Scientist: The target is N5-carboxyaminoimidazole ribonucleotide mutase, with this sequence: MSKPLVSIVMGSDSDLEIMREAGKALDEFGIAYEIDVTSAHRSPERTAEFARKAAGRGIRVIIAGAGGAAHLAGVIAAHTTLPVIGVPIPSTSLNGMDSLLSTVQMPAGIPVATVAIGKPGATNAGILAAQMIALADASVAKKLEKHKEKLARGVKEKSNKLRSSLPR

The starting design is a 67-residue minibinder: SYSEWLRYFGKKYADLFKSPKQLLEYAKDLKREGEVDSADEFMDVFPDAIKRLGVTYDELEDYFYSR

Co-folded model of the target and the binder:
């Protein structure tokens, strides 16, 4: 089995539907990943130990998702030198504004690279992790170029379809 | 600490809450997520939002411990 290069963690197993989108993105680039649950509030020691040991296990990037006034990504970032990507989860009546602000508004010195709320953010977290890995991995870099070409082809196809369906 | 973070959040972003109902619903959300354990704790975290929106302690307590 491939050794994981990306660790995807979430504050609750209820976040899996969203966070699995990061794994799907990584699969497209052939990047091995792991998925787990840890709570910064309920399991602070387990969370800190995970963060401290991640680099020694071969992890290159950590993707952390949490809802509410979430601090999971920040706690992880405080205990590692690895890049941490934060995915705000919309699990409360504030629809992710609380988790977005909690994740992005880190004090100076401990950054969290914060993406969009919800599934689009989780997808882009996986792509951003692939971009970070590609800086030292030409195979992943080539797959990213192919991904960009696929996106451009899709837009051209939609444009051609729209134009062919319009009156003159 | 996490408690200090939550108080910072509640102070800085009190204006996110647009109605008493939204604030009361958020109290239940945080209880469900395990972020706060009592109505007293929620009031301590979000004092400015409670004051601004006119939520009484009795309203908060009733809502927080309802099903």
């Amino acid at each position: 089995m491939s050794k994981p290069l990306v660790s995807i963690v979430m504050g609750s197993d209820s976040d899996l539907e969203i966070m699995r989108e990061a794994g799907k993105a990584l699969d497209e680039f052939g990047i091995a990943y792991e998925i787990d649950v840890t709570s910064a509030h309920r399991s602070p020691e387990r969370t800190a130990e995970f963060a401290r040991k991640a680099a020694g296990r071969g992890i290159r990037v950590i993707i952390a998702g949490a809802g509410g006034a979430a601090h999971l990504a920040g706690v992880i970032a405080a205990h590692t030198t690895l890049p941490v990507i934060g995915v705000p989860i919309p699990s409360t009546s504030l629809n992710g504004m609380d988790s977005l602000l909690s994740t992005v508004q880190m004090p100076a010195g401990i950054p969290v690279a914060t993406v969009a709320i919800g599934k689009p953010g989780a997808t882009n977290a996986g792509i951003l992790a692939a971009q970070m890995i590609a800086l030292a991995d030409a195979s992943v870099a080539k797959k990213l170029e192919k991904h960009k070409e696929k996106l451009a082809r899709g837009v051209k196809e939609k444009s051609n379809k729209l134009r062919s369906s319009l009156p003159r | 600490s996490y408690s200090e973070w939550l108080r910072y959040f509640g102070k800085k972003y009190a204006d996110l809450f647009k109605s008493p109902k939204q604030l009361l619903e958020y109290a239940k959300d945080l209880k469900r997520e395990g972020e706060v354990d009592s109505a007293d704790e929620f009031m301590d975290v979000f004092p400015d939002a409670i004051k601004r929106l006119g939520v009484t302690y009795d309203e908060l307590e009733d809502y927080f411990y309802s099903r």

Where do they meet?

Colleague: Mostly along target loops and a helical stretch. From binder helix 1, Y2 lies against target H41 and H71, W5 against H71 and S102, and Y13 and L16 against L101. Binder helix 2 follows the target loop from S91 to L94. Every structure here, like every gain, loss or tie, is computed rather than measured.

Scientist: Each step starts from the best design so far, the template. What does swapping F to K at position 9, in helix 1, do?

Colleague: It is predicted to be tolerated, with no real change, so the template keeps F9. The ring rests on target A69 and D98, whereas lysine lies against S102 and hydrogen-bonds to its backbone. Neighbouring contacts shift too, and the gains may offset the losses.

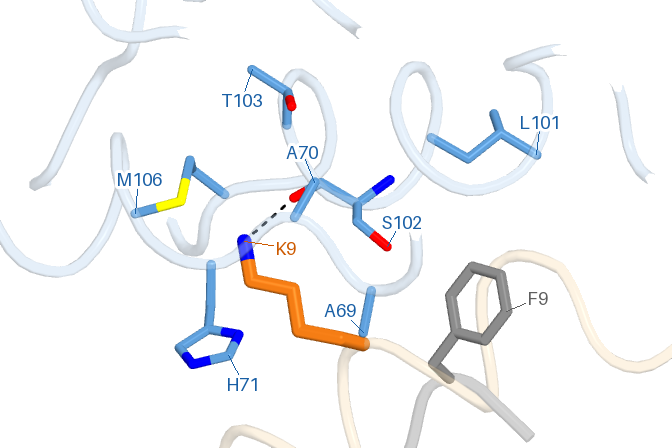
F to K at position 9, with the old side chain gray, the new one orange and target residues, including A69 and S102, blue. Dashes in these pictures mark polar contacts in a single prediction; some don't hold up in repeat predictions, and the text doesn't count them.

Scientist: And Y to A at position 26, in helix 2?

Colleague: That scores far below the template. Y26 covers target T92, L94 and D98 and hydrogen-bonds to D98. Alanine has neither ring nor hydroxyl, which probably explains why the variant has no reliable placement on the target.

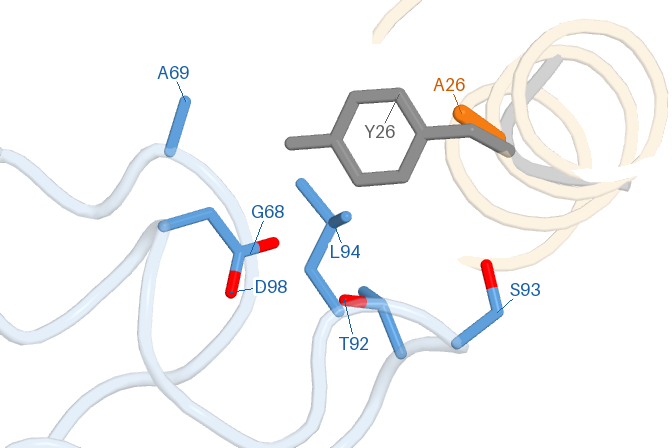
Y to A at position 26, overlaid on the earlier pose beside target T92, L94 and D98.

Scientist: What about G to L at position 34, in a loop?

Colleague: The modelled interaction is about the same, and G34 stays. Its backbone hydrogen-bonds to target H41, while leucine only grazes H41 and R42. New contacts elsewhere, including a hydrogen bond from binder W5 to target S102, may compensate.

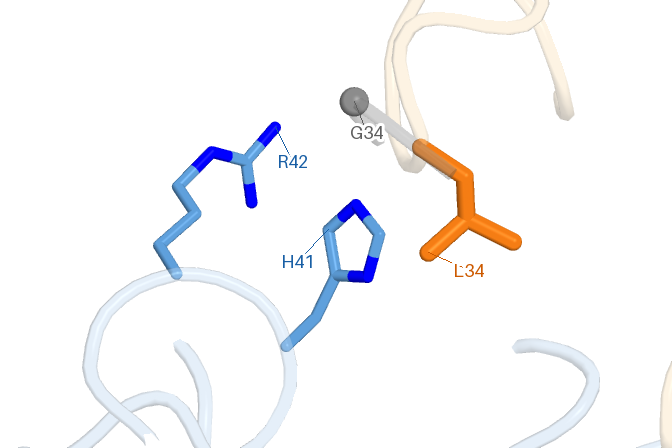
G to L at position 34, near target H41 and R42.

Scientist: How about D to N at position 29, in helix 2, with E to Q at loop position 35?

Colleague: The pair is predicted to strengthen binding and becomes the template. N29 still touches target T92 and bonds to the S93 backbone, though a second bond to S93 goes. Where E35 merely brushes target H41, Q35 hydrogen-bonds to the G67 backbone. An amide can donate hydrogen bonds as a carboxylate cannot, but this step doesn't separate the swaps.

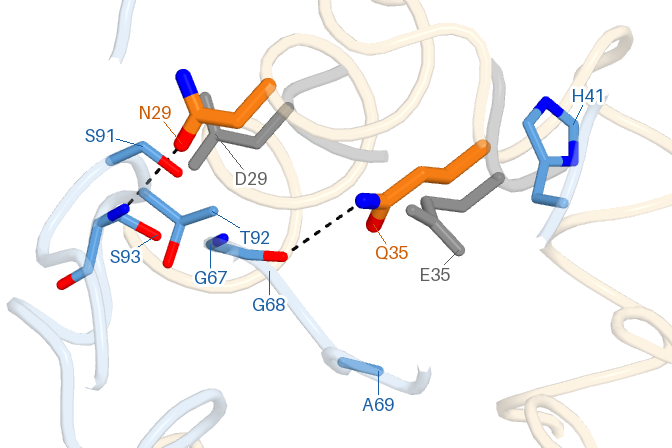
D to N at position 29 and E to Q at position 35, with target H41, G67, T92 and S93.

Scientist: Take Y to R at position 13, in helix 1, and Q to Y at position 22, in helix 2.

Colleague: Together they are predicted to be severely damaging, and the template stands. Y13 leans on target L101, while Q22 fits against S93 and L94 and hydrogen-bonds to S93. The variant yields no trustworthy complex. Either the new charge or the extra bulk at 22 could be responsible.

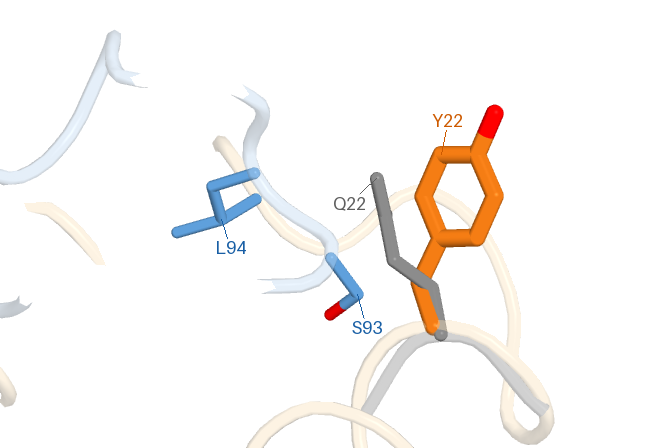
Q to Y at position 22, overlaid on the earlier pose beside target S93 and L94.

Scientist: What comes of L to V at position 60, in helix 5?

Colleague: It outperforms the template in silico and is carried forward. Neither residue touches the target consistently, and some contacts elsewhere disappear, including binder R32's hydrogen bond to the target S91 backbone. The contacts don't explain this gain.

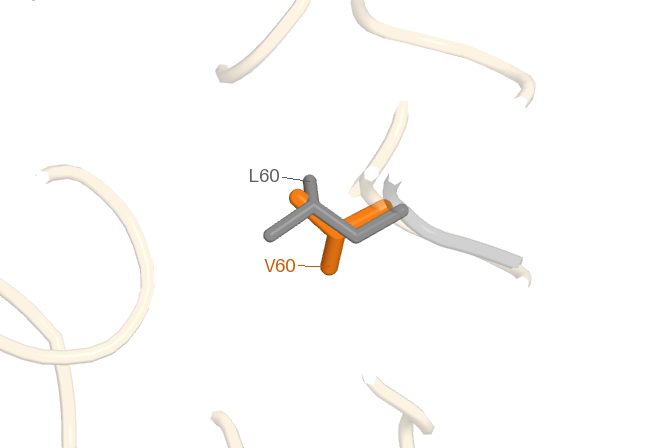
L to V at position 60, with no target residue close enough to draw.

Scientist: And F to Y at position 9 with Y to I at position 26?

Colleague: The modelled interaction gets much weaker, with no dependable arrangement, so neither is kept. Isoleucine is hydrophobic but cannot reproduce Y26's hydrogen bond to target D98. Given the alanine result, I suspect position 26, though the added hydroxyl at 9 may contribute.

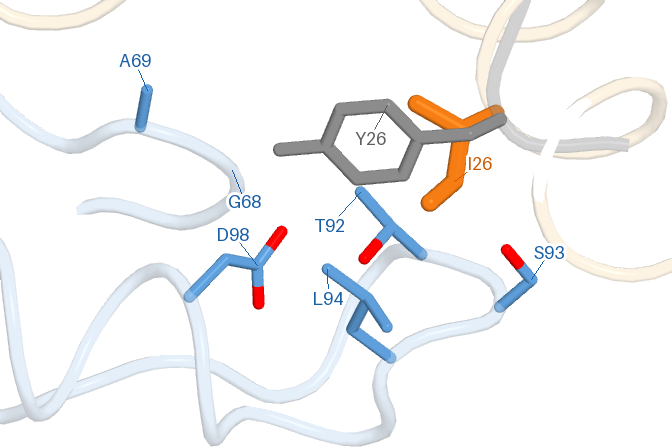
Y to I at position 26, overlaid on the earlier pose beside target T92, L94 and D98.

Scientist: What about Y to T at position 13 with F to L at position 17, in the loop after helix 1?

Colleague: This pair underperforms in silico and is dropped. T13 still reaches target L101, and L17 still reaches L94, but smaller side chains may cover those leucines less well. Binder Y2 and W5 also lose hydrogen bonds to the target A69 backbone.

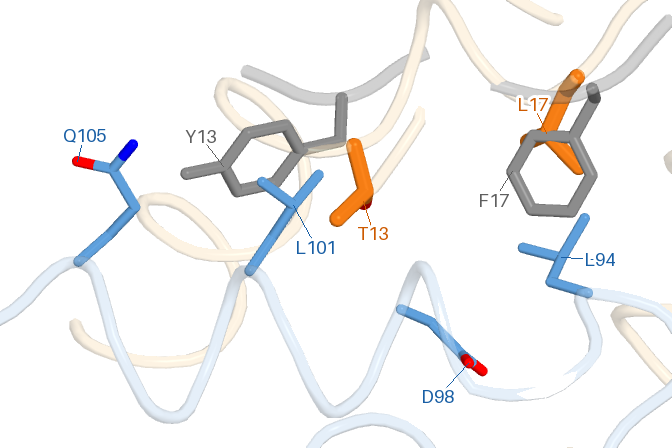
Y to T at position 13 and F to L at position 17, near target L94 and L101.

Scientist: How does F to W at position 9 fare alongside L to V at position 16, both in helix 1?

Colleague: It scores far below the template, which stays. F9 sits on target A69 and D98, and L16 spans L94 and L101, but the variant cannot be placed with confidence. Tryptophan may crowd its site, or valine may fall short of the leucines.

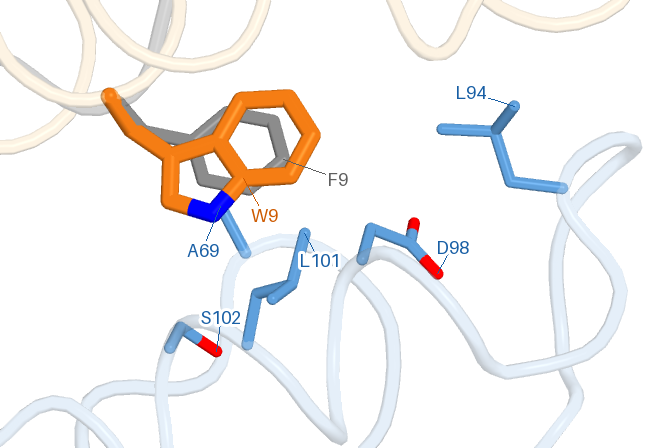
F to W at position 9, among target A69, D98, L101 and S102.

Scientist: And E to L at position 33, in helix 2?

Colleague: That swap is predicted to be advantageous and joins the template. E33 only skims target S12, and L33 lightly touches G67, G68, S91 and T92. Elsewhere, binder F9 gains contact with target S102, and binder R32 and Q35 pick up bonds to the S91 and G67 backbones. Removing a charge may help the neighbours settle against these loops.

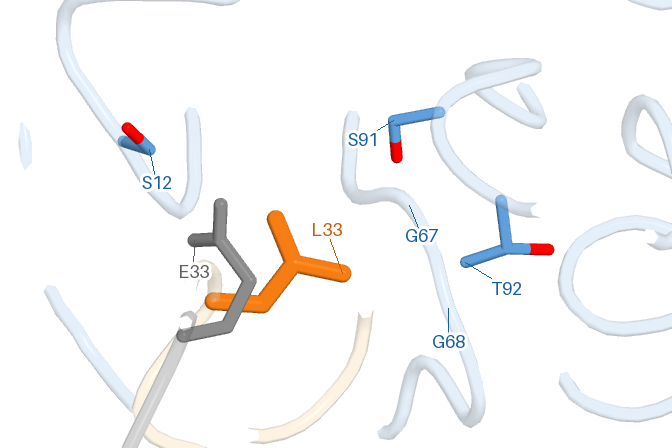
E to L at position 33, with target S12, G67, G68, S91 and T92.

Scientist: What happens with Y to K at position 26?

Colleague: It is predicted to weaken binding greatly, leaving no convincing complex, so Y26 remains. Lysine could in principle pair with target D98, but charge apparently cannot replace a flat ring over T92 and L94 combined with a hydroxyl for D98.

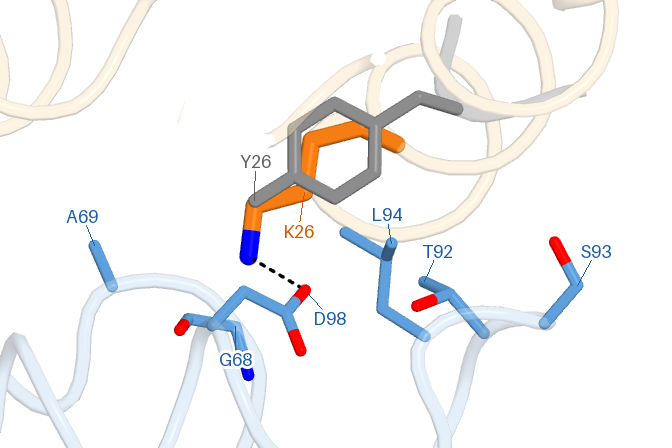
Y to K at position 26, near target T92, L94 and D98.

Scientist: Take W to L at position 5 and L to M at position 16, in helix 1.

Colleague: They underperform badly in silico and are discarded. W5 contacts target A69, A70, H71 and S102 and hydrogen-bonds to H71, while L16 nestles among L94, M97 and L101. The variant's placement is uncertain. Losing the broad indole is a plausible cause, but methionine's share is unknown.

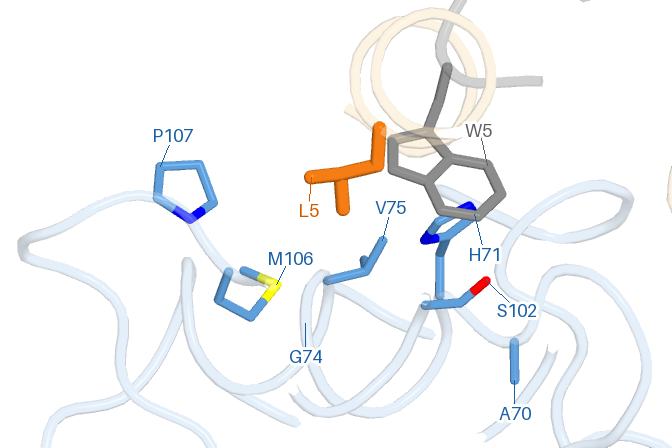
W to L at position 5, near target A70, H71 and S102.

Scientist: What about Q to E at position 35, restoring the starting residue?

Colleague: The modelled interaction gets weaker, so Q35 stays. Glutamine lies against target G68 and hydrogen-bonds to the G67 and A69 backbones, while glutamate hardly reaches H41. Binder D37's salt bridge to target R42 also goes, as does binder Y2's bond to A69. This isolates the amide's value in the current template.

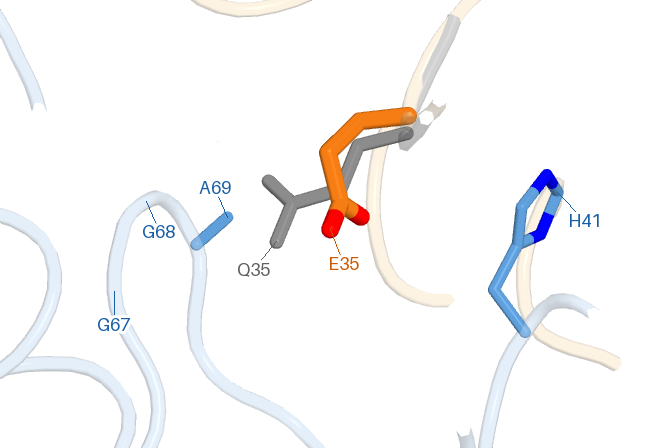
Q to E at position 35, with target H41, G67, G68 and A69.

Scientist: And Y to R at position 13 by itself?

Colleague: It is predicted to be very damaging, and Y13 is retained. Both residues touch target L101, so the contacts alone don't explain it, though a charge may suit that nonpolar surface poorly. This swap could account for the earlier paired loss, leaving tyrosine at 22 unresolved.

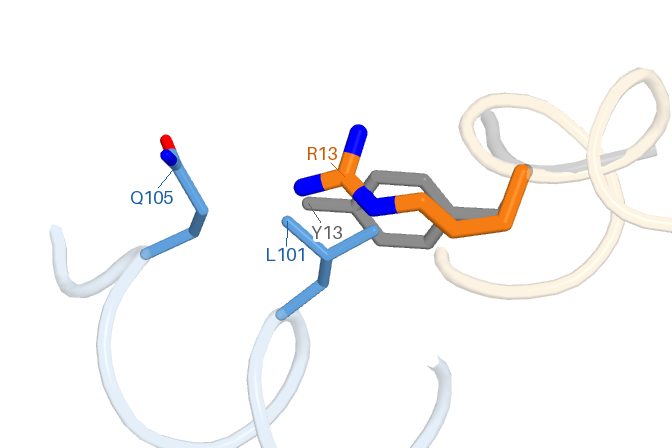
Y to R at position 13, beside target L101 and Q105.

Scientist: What does Q to V at position 35 do?

Colleague: Valine scores far below glutamine and isn't adopted. Its short, nonpolar side chain cannot hydrogen-bond to the target G67 and A69 backbones, which may be why no credible binding geometry emerges.

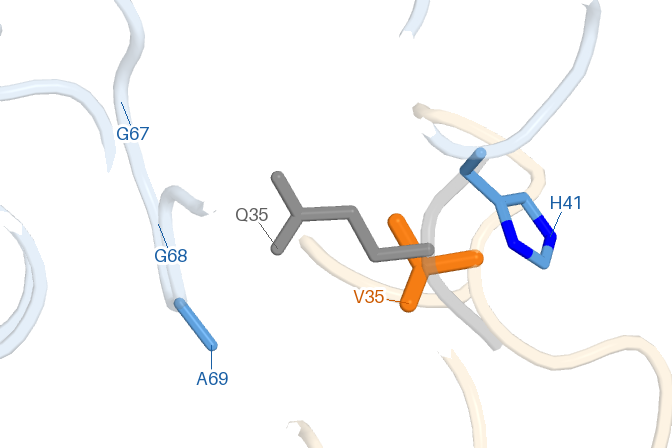
Q to V at position 35, overlaid on the earlier pose beside target G67, G68 and A69.

Scientist: How about Y to N at position 2, in helix 1, with Q to K at position 35?

Colleague: That combination is predicted to weaken binding sharply, and the template holds. N2 bonds to the target A40 and H41 backbones but gives up tyrosine's contacts with H71 and A69. K35 bonds to target H41 and G67 but loses G68 and A69. The new hydrogen bonds seemingly don't repay those losses, though neither swap can be blamed alone.

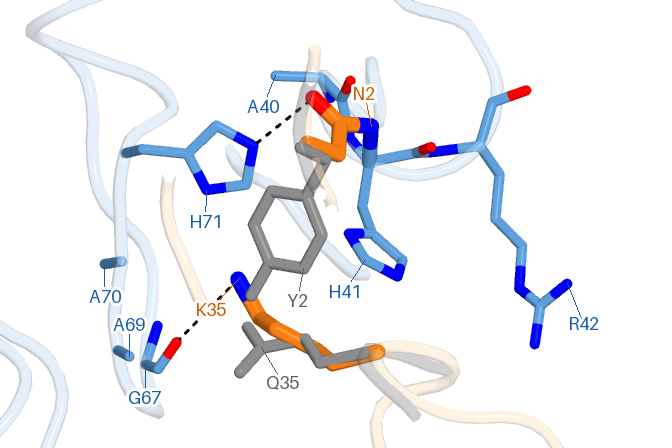
Y to N at position 2 and Q to K at position 35, with target A40, H41, G67, A69 and H71.

Scientist: Which design is best overall?

Colleague: The one carrying N29, L33, Q35 and V60, which scores far above the start and has a confidently predicted interface: SYSEWLRYFGKKYADLFKSPKQLLEYAKNLKRLGQVDSADEFMDVFPDAIKRLGVTYDEVEDYFYSR

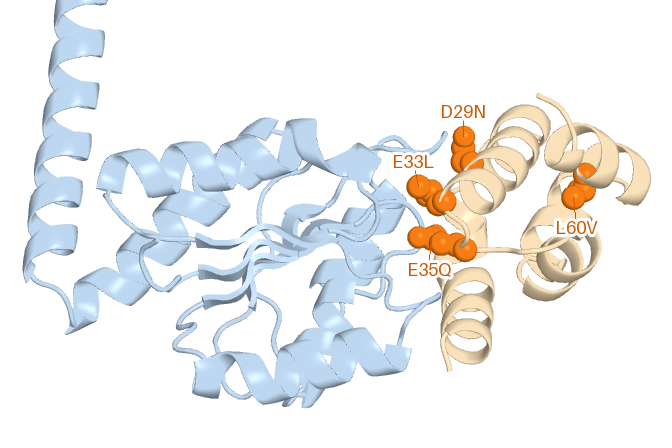
The final complex, with the target pale blue, the binder pale orange and side chains that differ from the start as orange spheres.

Scientist: So what does this target want from a binder?

Colleague: The predictions favor tyrosine at 26, covering target T92 and L94 while bonding to D98, and glutamine at 35, offering a neutral amide to the G67 to A69 backbone. They prefer tyrosine to arginine at 13, against target L101, and leucine to glutamate at 33. Valine at 60 is favored for reasons unexplained.

Binder Y2 and W5 supply rings around target H71, and binder L16 and F17 supply hydrophobic cover around L94, though their support comes from paired swaps. Lysine at 9 and leucine at 34 appear tolerated. The predictions argue against alanine or lysine at 26, glutamate or valine at 35, and assuming that a new hydrogen bond makes up for lost aromatic packing.